Substitutions in a nanobody against SsgA

The target is sporulation protein SsgA from Nocardioides.

Target sequence: MREIISDVAVDVTMYCRDLDGQCYELDAVLGYARSDAFAVTMTFGDVDPLVTWTFGRDLLMRGITHPIGEGDVRICPSLNDDGVAIVQIELCSPDGHLLLETRTDDITHFIGRTVDVCPPGVEAEHLDVDQMIAQLLEI

Starting nanobody, numbered sequentially along the chain: EVQLVESGGGLVQPGGSLTLSCAASGFTVSTHDLAWYRQAPGKKRELVAFIILFDIILYMDSVKGRFTISRDNAKNSVYLQMNSLRAEDTAVYYCAARNVRTGAASWGQGTLVTVSS

This is the structural model for those sequences.
């Protein structure tokens, strides 16, 4: 059995609102692996079932400084009620959307950890070039 | 008409288990955020368990590891499995749903859970 191992895993606290409008903490883990070097993961919960979202690292990197969206994920810098810098992350579906907030400092810390593992612009170096050539020759 | 009907409440000893059920009609549970709330006498209503969009699940700290919320789309129902019950879990439990598109919320009438020796 092969384990799936992240090169970076950082616990972050995110915030959402319940049916009464009360703000609640939601524990999440941000993950990054060189084996999928263009992507990051966001995993919710510490009990079954876990929920994992995968989206581009570039989207997260750019979203800390200006609003950006791609596919089902939208990211926007903002301030919370106390004037603290936050990042809003909107997860979209045809049925609706989920808006989450997290501190910008937590996001920048995670991104920094991923950059130490794989700087932007070198993501493709983690591909197996001989295996990729063999796959292309089958086309 | 939108309705949520809770059942399964009752008297149970500390350390025991109960399963609460919530039958939904007038809407499909798969299109809603789903929650269990509880209210003890003289206390304000508090969230117990919450399934939000994309099946992200949240529990209040005091019930983590003891309670499990679930959804059965085929039966159009929501459940709360309560294990290792304590006296402080005594409350009226309410099923609630929020339409993920409109934000409209619906509440059941509640079912009483009493944890006592």
């Amino acid at each position: 059995m092969r384990e799936i191992i992240s090169d970076v895993a950082v616990d972050v606290t995110m915030y959402c609102r319940d049916l009464d409008g009360q703000c609640y903490e939601l524990d999440a883990v941000l993950g990054y692996a060189r084996s999928d070097a263009f992507a990051v993961t966001m995993t919710f919960g510490d009990v079954d079932p876990l929920v994992t979202w995968t989206f581009g690292r570039d989207l997260l990197m750019r979203g800390i400084t200006h609003p950006i969206g791609e596919g089902d994920v939208r990211i926007c810098p903002s301030l919370n009620d106390d004037g603290v810098a936050i990042v809003q992350i909107e997860l979209c579906s045809p049925d609706g959307h989920l808006l989450l907030e997290t501190r910008t400092d937590d996001i920048t810390h995670f991104i920094g950890r991923t950059v130490d593992v794989c700087p932007p612009g070198v993501e493709a170096e983690h591909l197996d070039v001989d295996q990729m050539i063999a796959q292309l020759l089958e086309i | 008409e939108v309705q949520l009907v809770e059942s399964g409440g009752g008297l149970v000893q500390p350390g025991g288990s109960l399963t609460l059920s919530c039958a939904a009609s007038g809407f499909t549970v798969s299109t809603h955020d789903l929650a269990w709330y509880r209210q003890a006498p003289g206390k304000k209503r508090e969230l117990v368990a919450f399934i939000i969009l994309f099946d992200i699940i949240l529990y209040m700290d005091s019930v983590k590891g003891r309670f499990t919320i679930s959804r059965d789309n085929a039966k159009n129902s929501v459940y709360l499995q309560m294990n290792s019950l304590r006296a402080e879990d005594t409350a009226v439990y309410y099923c609630a749903a929020r339409n993920v598109r409109t934000g409209a919320a619906s509440w059941g009438q509640g079912t009483l859970v009493t944890v006592s020796s």

All structures and effects on binding here are computed rather than measured, so they may be mistaken.

Step 1 changes the nanobody's arginine 101 to histidine, in CDR3. The arginine hydrogen bonds to the backbone of target Pro94 and rests against Asp95. Predicted affinity is about the same, so the starting design remains the current lead. Histidine keeps the Asp95 contact without the hydrogen bond, which suggests that this bond contributes little.

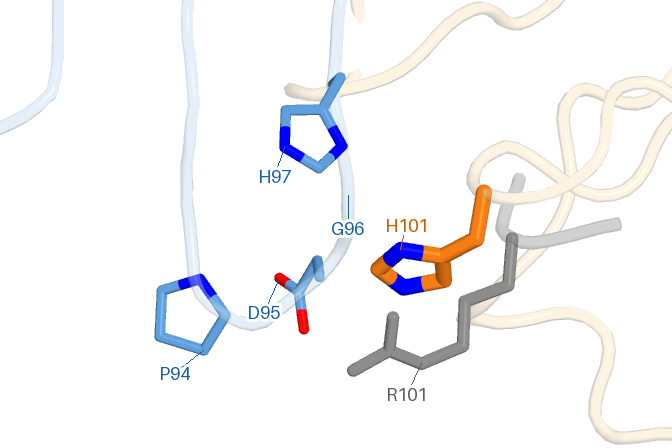
Arginine 101 to histidine near target Pro94, Asp95, Gly96 and His97, with the old side chain gray, the new one orange and the target's residues blue. Each close-up shows one of several predicted models, with close polar atoms joined by dashes; a bond that most other predictions lack is treated as absent in the text.

Step 2 takes arginine 98 to tyrosine, also in CDR3. This arginine hydrogen bonds to the backbone of target Arg17 and Asp18 and lies against Leu19. The substitution is expected to hurt and is dropped. The variant has no reliable pose, but tyrosine probably cannot reproduce those backbone bonds.

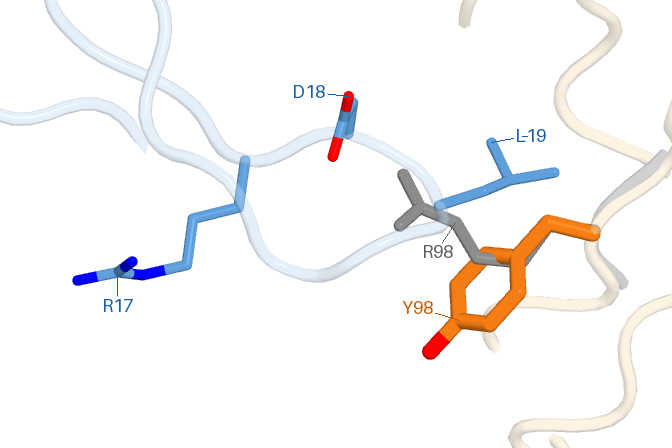
Arginine 98 to tyrosine, laid onto the earlier design's pose, beside target Arg17, Asp18 and Leu19.

In step 3 the substitution is alanine 105 to leucine, at a CDR3 position that only grazes target Leu19. Predicted affinity is lower, so alanine stays. The modelled complex is too uncertain to read contacts from, though a shortage of room is plausible.

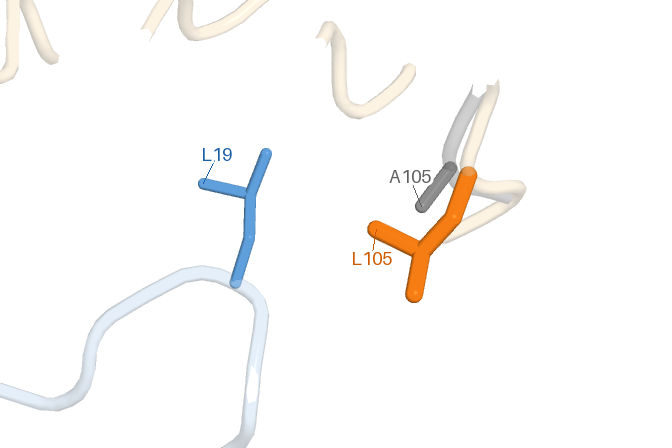
Alanine 105 to leucine beside target Leu19.

Step 4 changes arginine 98 to valine, replacing the side chain that touches target Leu19 and bonds to the Arg17 and Asp18 backbone. This is expected to hurt, and arginine is retained. No dependable pose emerges, but valine's side chain cannot form hydrogen bonds, which may account for the loss.

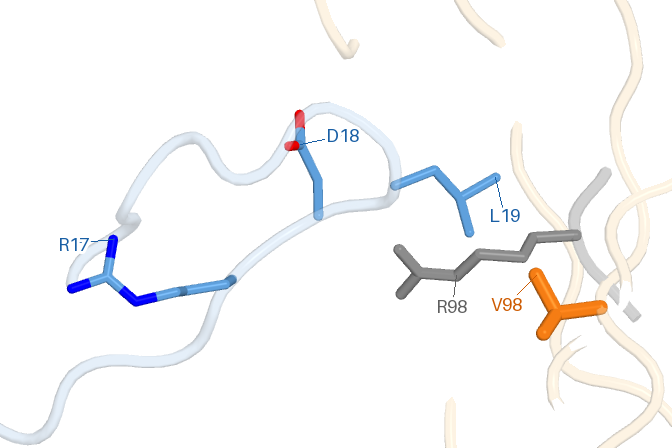
Arginine 98 to valine with target Arg17, Asp18 and Leu19.

Step 5 turns CDR2's isoleucine 57 to proline. The isoleucine has no consistent contact with the target. Predicted affinity comes out lower, and the current lead is unchanged. Contacts offer no explanation, and the variant's placement is uncertain. Proline restricts the backbone and removes its amide hydrogen, so it may distort the stretch that presents the binder's Ile56 and Leu58.

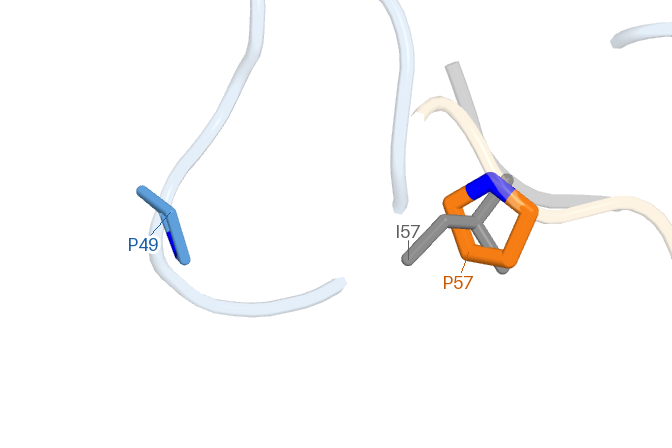
Isoleucine 57 to proline, shown with target Pro49.

Step 6 changes alanine 96 to threonine at the base of CDR3, where the alanine just brushes target Leu19. The change is expected to hurt and is not kept. Without a trustworthy pose, one can only suggest that a branched, polar side chain fits poorly in a space suited to a methyl group.

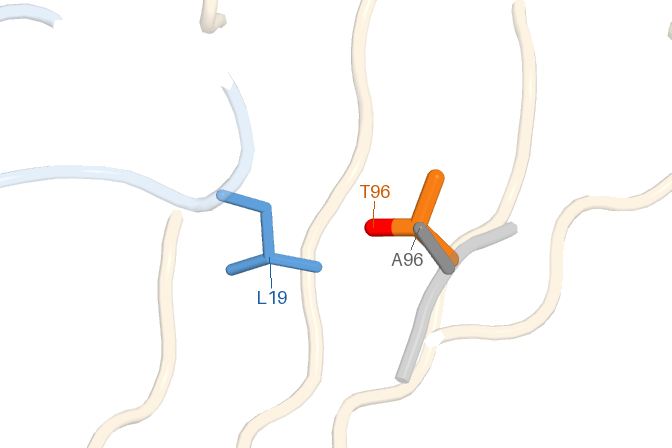
Alanine 96 to threonine next to target Leu19.

Step 7 takes arginine 101 to tryptophan, at the position that bonds to the backbone of target Pro94 and touches Asp95. Predicted affinity is higher, and this becomes the current lead. The tryptophan lies against target Cys92, Pro94 and Gly96. Elsewhere the binder's Phe54, Leu58 and Val100 lose contact with target Ser93, Leu26 and Asp95, respectively. The broad indole ring probably covers this turn of the target better than either arginine or the smaller histidine.

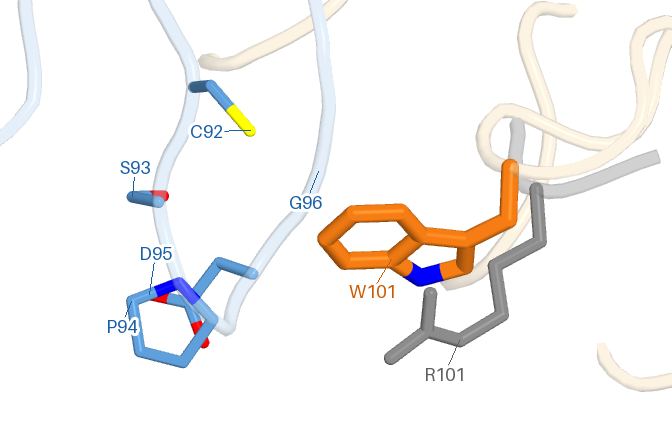
Arginine 101 to tryptophan alongside the target segment from Cys92 to Gly96.

Step 8 changes alanine 105 to tyrosine. In the current lead this alanine sits against target Leu19. Tyrosine is expected to hurt a great deal and is discarded. The variant cannot be placed with confidence, but together with the leucine result it suggests that bulk is unwelcome here.

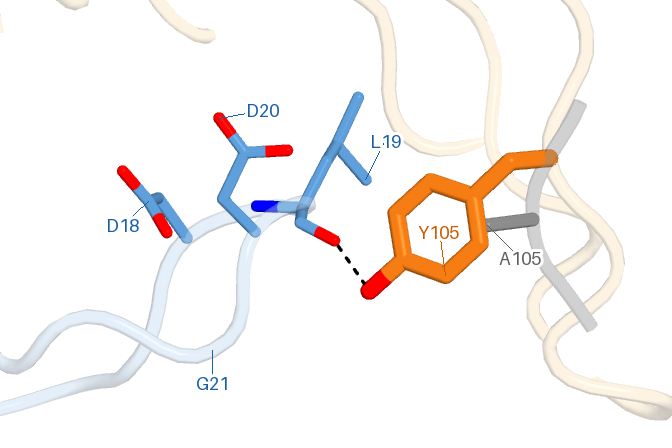
Alanine 105 to tyrosine near target Asp18, Leu19, Asp20 and Gly21.

Step 9 converts valine 100 to serine in CDR3, where the valine contacts target Gly96. This is expected to help, so Ser100 joins Trp101 in the current lead. Serine only skims target Asp95, Gly96 and His97, while the binder's Phe54 regains target Ser93 and its Leu58 regains target Leu26. A small polar residue may suit this polar turn and let CDR2 settle closer.

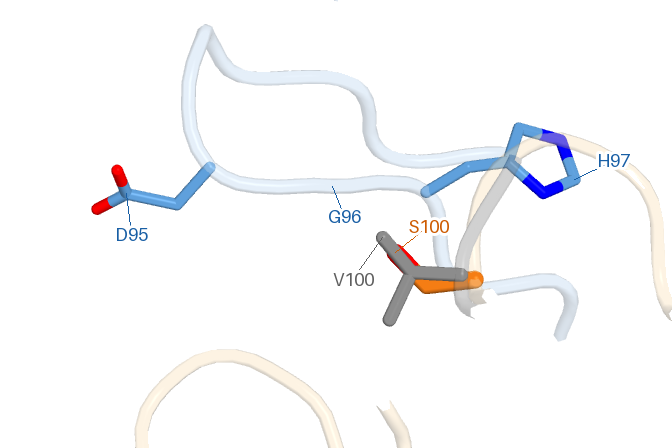
Valine 100 to serine beside target Asp95, Gly96 and His97.

Step 10 takes alanine 96 to tyrosine. The alanine is still in only faint contact with target Leu19. Predicted affinity is much lower, and alanine stays. There is no reliable pose to inspect, but an aromatic ring could crowd either Leu19 or the nanobody's own neighbouring residues.

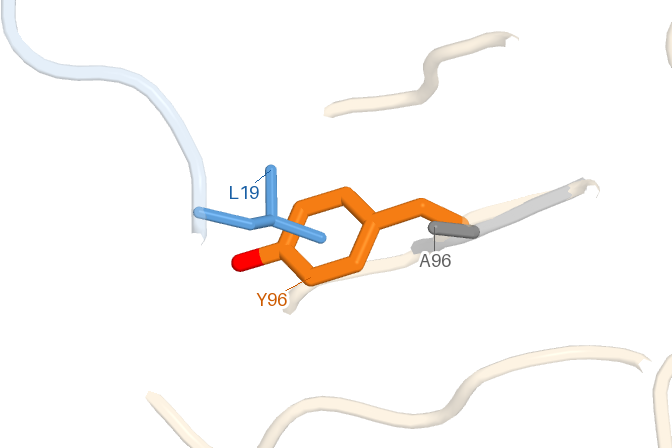
Alanine 96 to tyrosine, laid onto the earlier design's pose, with target Leu19.

Step 11 tries arginine 98 to tyrosine with Ser100 and Trp101 in place. The arginine still holds the backbone of target Arg17 and Asp18 and touches Leu19. The substitution is expected to hurt badly and is left out. The pose is again uncertain, and the changes further along CDR3 apparently cannot compensate for losing arginine.

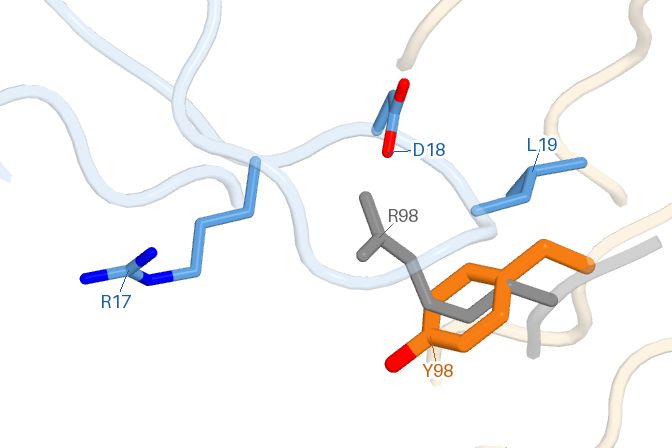
Arginine 98 to tyrosine near target Arg17, Asp18 and Leu19.

Step 12 changes leucine 53 to alanine in CDR2. The leucine lies across target Asp95, Gly96, His97 and Leu98. Predicted affinity is higher, and Ala53 is carried forward. Alanine keeps just Gly96 and His97, while the binder's Phe54 picks up target Asp95 and Gly96 and releases Ser93. The binder's Ile56 leaves target Leu26, and its Ile57 gains a backbone-to-backbone hydrogen bond with target Asp46. Trimming the side chain probably lets CDR2 seat itself better.

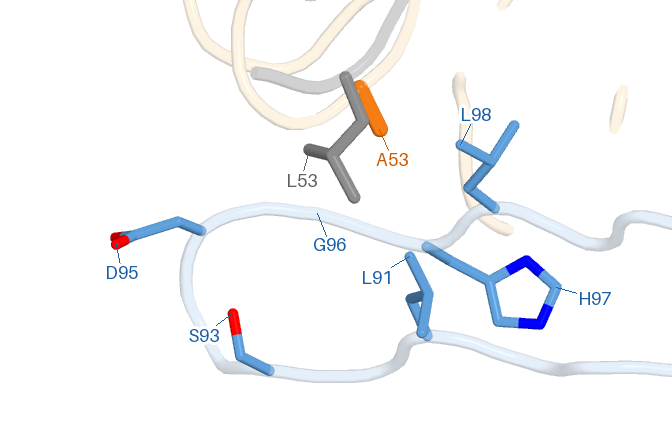
Leucine 53 to alanine among target Leu91, Ser93, Asp95, Gly96, His97 and Leu98.

Step 13 applies arginine 98 to valine to this lead, where the arginine's contacts with target Arg17, Asp18 and Leu19 are unchanged. The result is a far lower predicted affinity, so the current lead stands. Valine still touches Leu19, but the backbone hydrogen bonds vanish, as does the bond between binder Ile57 and target Asp46. Nonpolar contact alone seems insufficient at position 98.

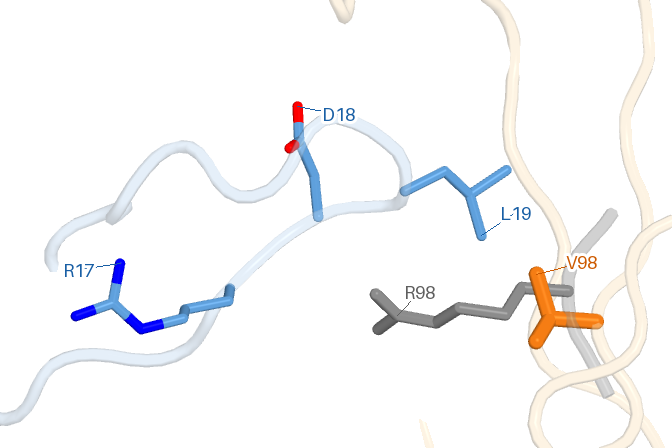
Arginine 98 to valine beside target Arg17, Asp18 and Leu19.

Step 14 changes arginine 98 to asparagine, a polar replacement for the residue that bonds to target Arg17 and Asp18. It is expected to hurt severely and is not adopted. Asparagine touches target Leu19 but makes neither bond, and the backbone of binder Ile57 and Tyr59 loses its bonds to target Asp46 and Tyr24, respectively. Asparagine can donate hydrogen bonds, so what it lacks is probably reach.

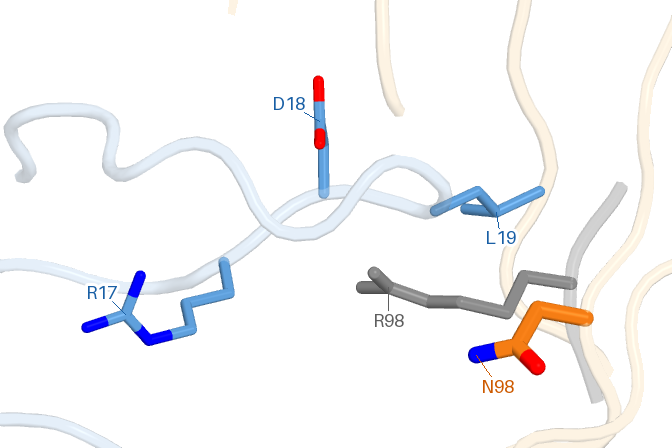
Arginine 98 to asparagine with target Arg17, Asp18 and Leu19.

Step 15 takes leucine 58 to methionine in CDR2, where the leucine rests on target Tyr24 and Leu26. Predicted affinity is essentially unchanged, and leucine stays. Methionine meets the same residues, so the two nonpolar side chains appear interchangeable here.

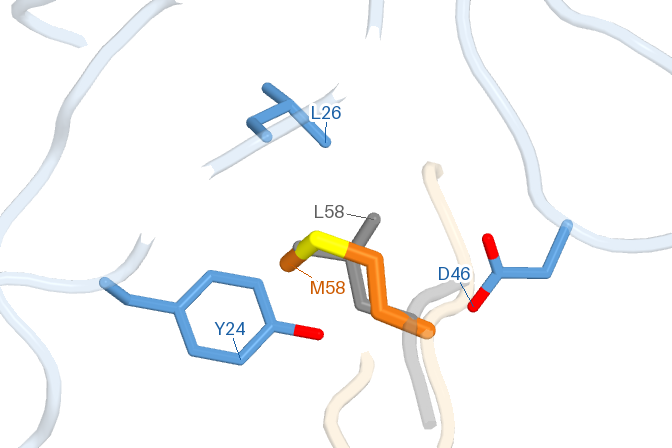
Leucine 58 to methionine near target Tyr24, Leu26 and Asp46.

Step 16 changes alanine 96 to methionine, at the position lightly touching target Leu19. With predicted affinity much lower, the variant is set aside. It gives no dependable pose. Branched, aromatic and flexible replacements all fare worse than alanine, which points to size as the likely limit.

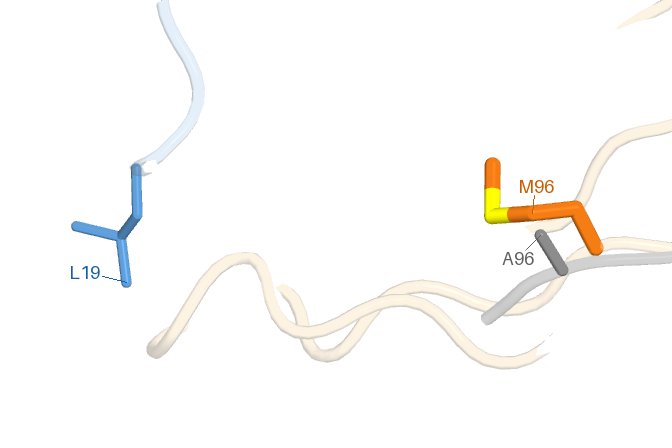
Alanine 96 to methionine beside target Leu19.

Step 17 turns leucine 58 to glutamate, replacing the side chain that lies on target Tyr24 and Leu26. The substitution is expected to help and enters the current lead. Glutamate keeps both contacts and adds a hydrogen bond to Tyr24. That tyrosine also gains contact with binder Phe50 while losing its bond to the backbone of binder Tyr59. Glutamate's carbon chain probably preserves the packing, and its new bond seems to outweigh any repulsion from nearby target Asp46.

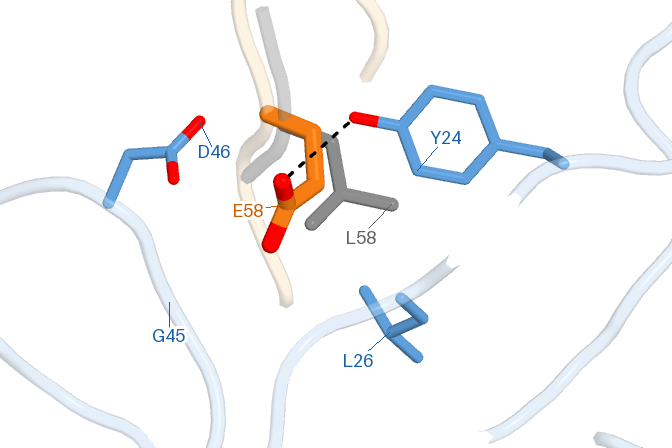
Leucine 58 to glutamate with target Tyr24, Leu26, Gly45 and Asp46.

The best design overall combines leucine 53 to alanine, leucine 58 to glutamate, valine 100 to serine and arginine 101 to tryptophan. Its predicted affinity is far higher than that of the start, and its interface is modelled with confidence.

Final sequence: EVQLVESGGGLVQPGGSLTLSCAASGFTVSTHDLAWYRQAPGKKRELVAFIIAFDIIEYMDSVKGRFTISRDNAKNSVYLQMNSLRAEDTAVYYCAARNSWTGAASWGQGTLVTVSS

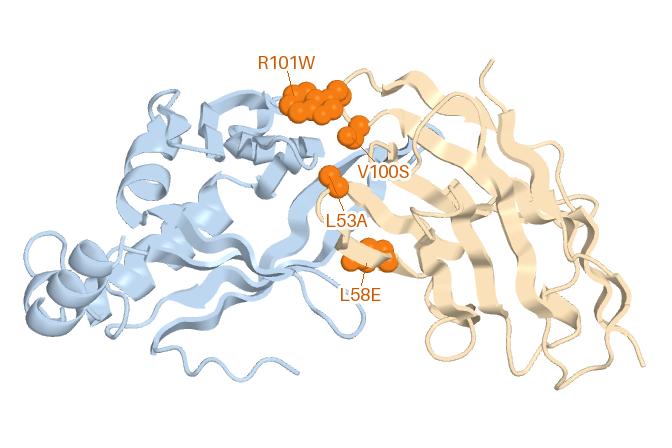
The whole final complex, with the target pale blue, the binder pale orange and the side chains that differ from the start as orange spheres.

Around the target's stretch from Arg17 to Asp20, the predictions favor arginine at binder position 98, a long hydrogen bond donor that reaches the backbone, and small alanines at 96 and 105. The nanobody framework also takes part, though it is never varied here: Tyr37 hydrogen bonds to target Asp18 and the adjoining backbone, while Arg45 forms a salt bridge with target Asp20 and Trp107 rests against it.

At the target's turn from Cys92 to His97, the predictions favor a large aromatic residue at binder position 101, with a small polar one at 100 and a small one at 53. Beside these, the binder's unvaried Ile52, Phe54 and Ile56 cover a nonpolar surface formed by target Phe44, Val51, Trp53, Leu91 and Leu98. Binder position 58 does best with a side chain that both lies against target Tyr24 and hydrogen bonds to it. Nearby, target Asp46 is held by the binder's backbone at Ile57 and Tyr59 and by a salt bridge from Lys64. The changes to avoid, as predicted, are replacing the binder's Arg98, enlarging Ala96 or Ala105, and putting proline at 57.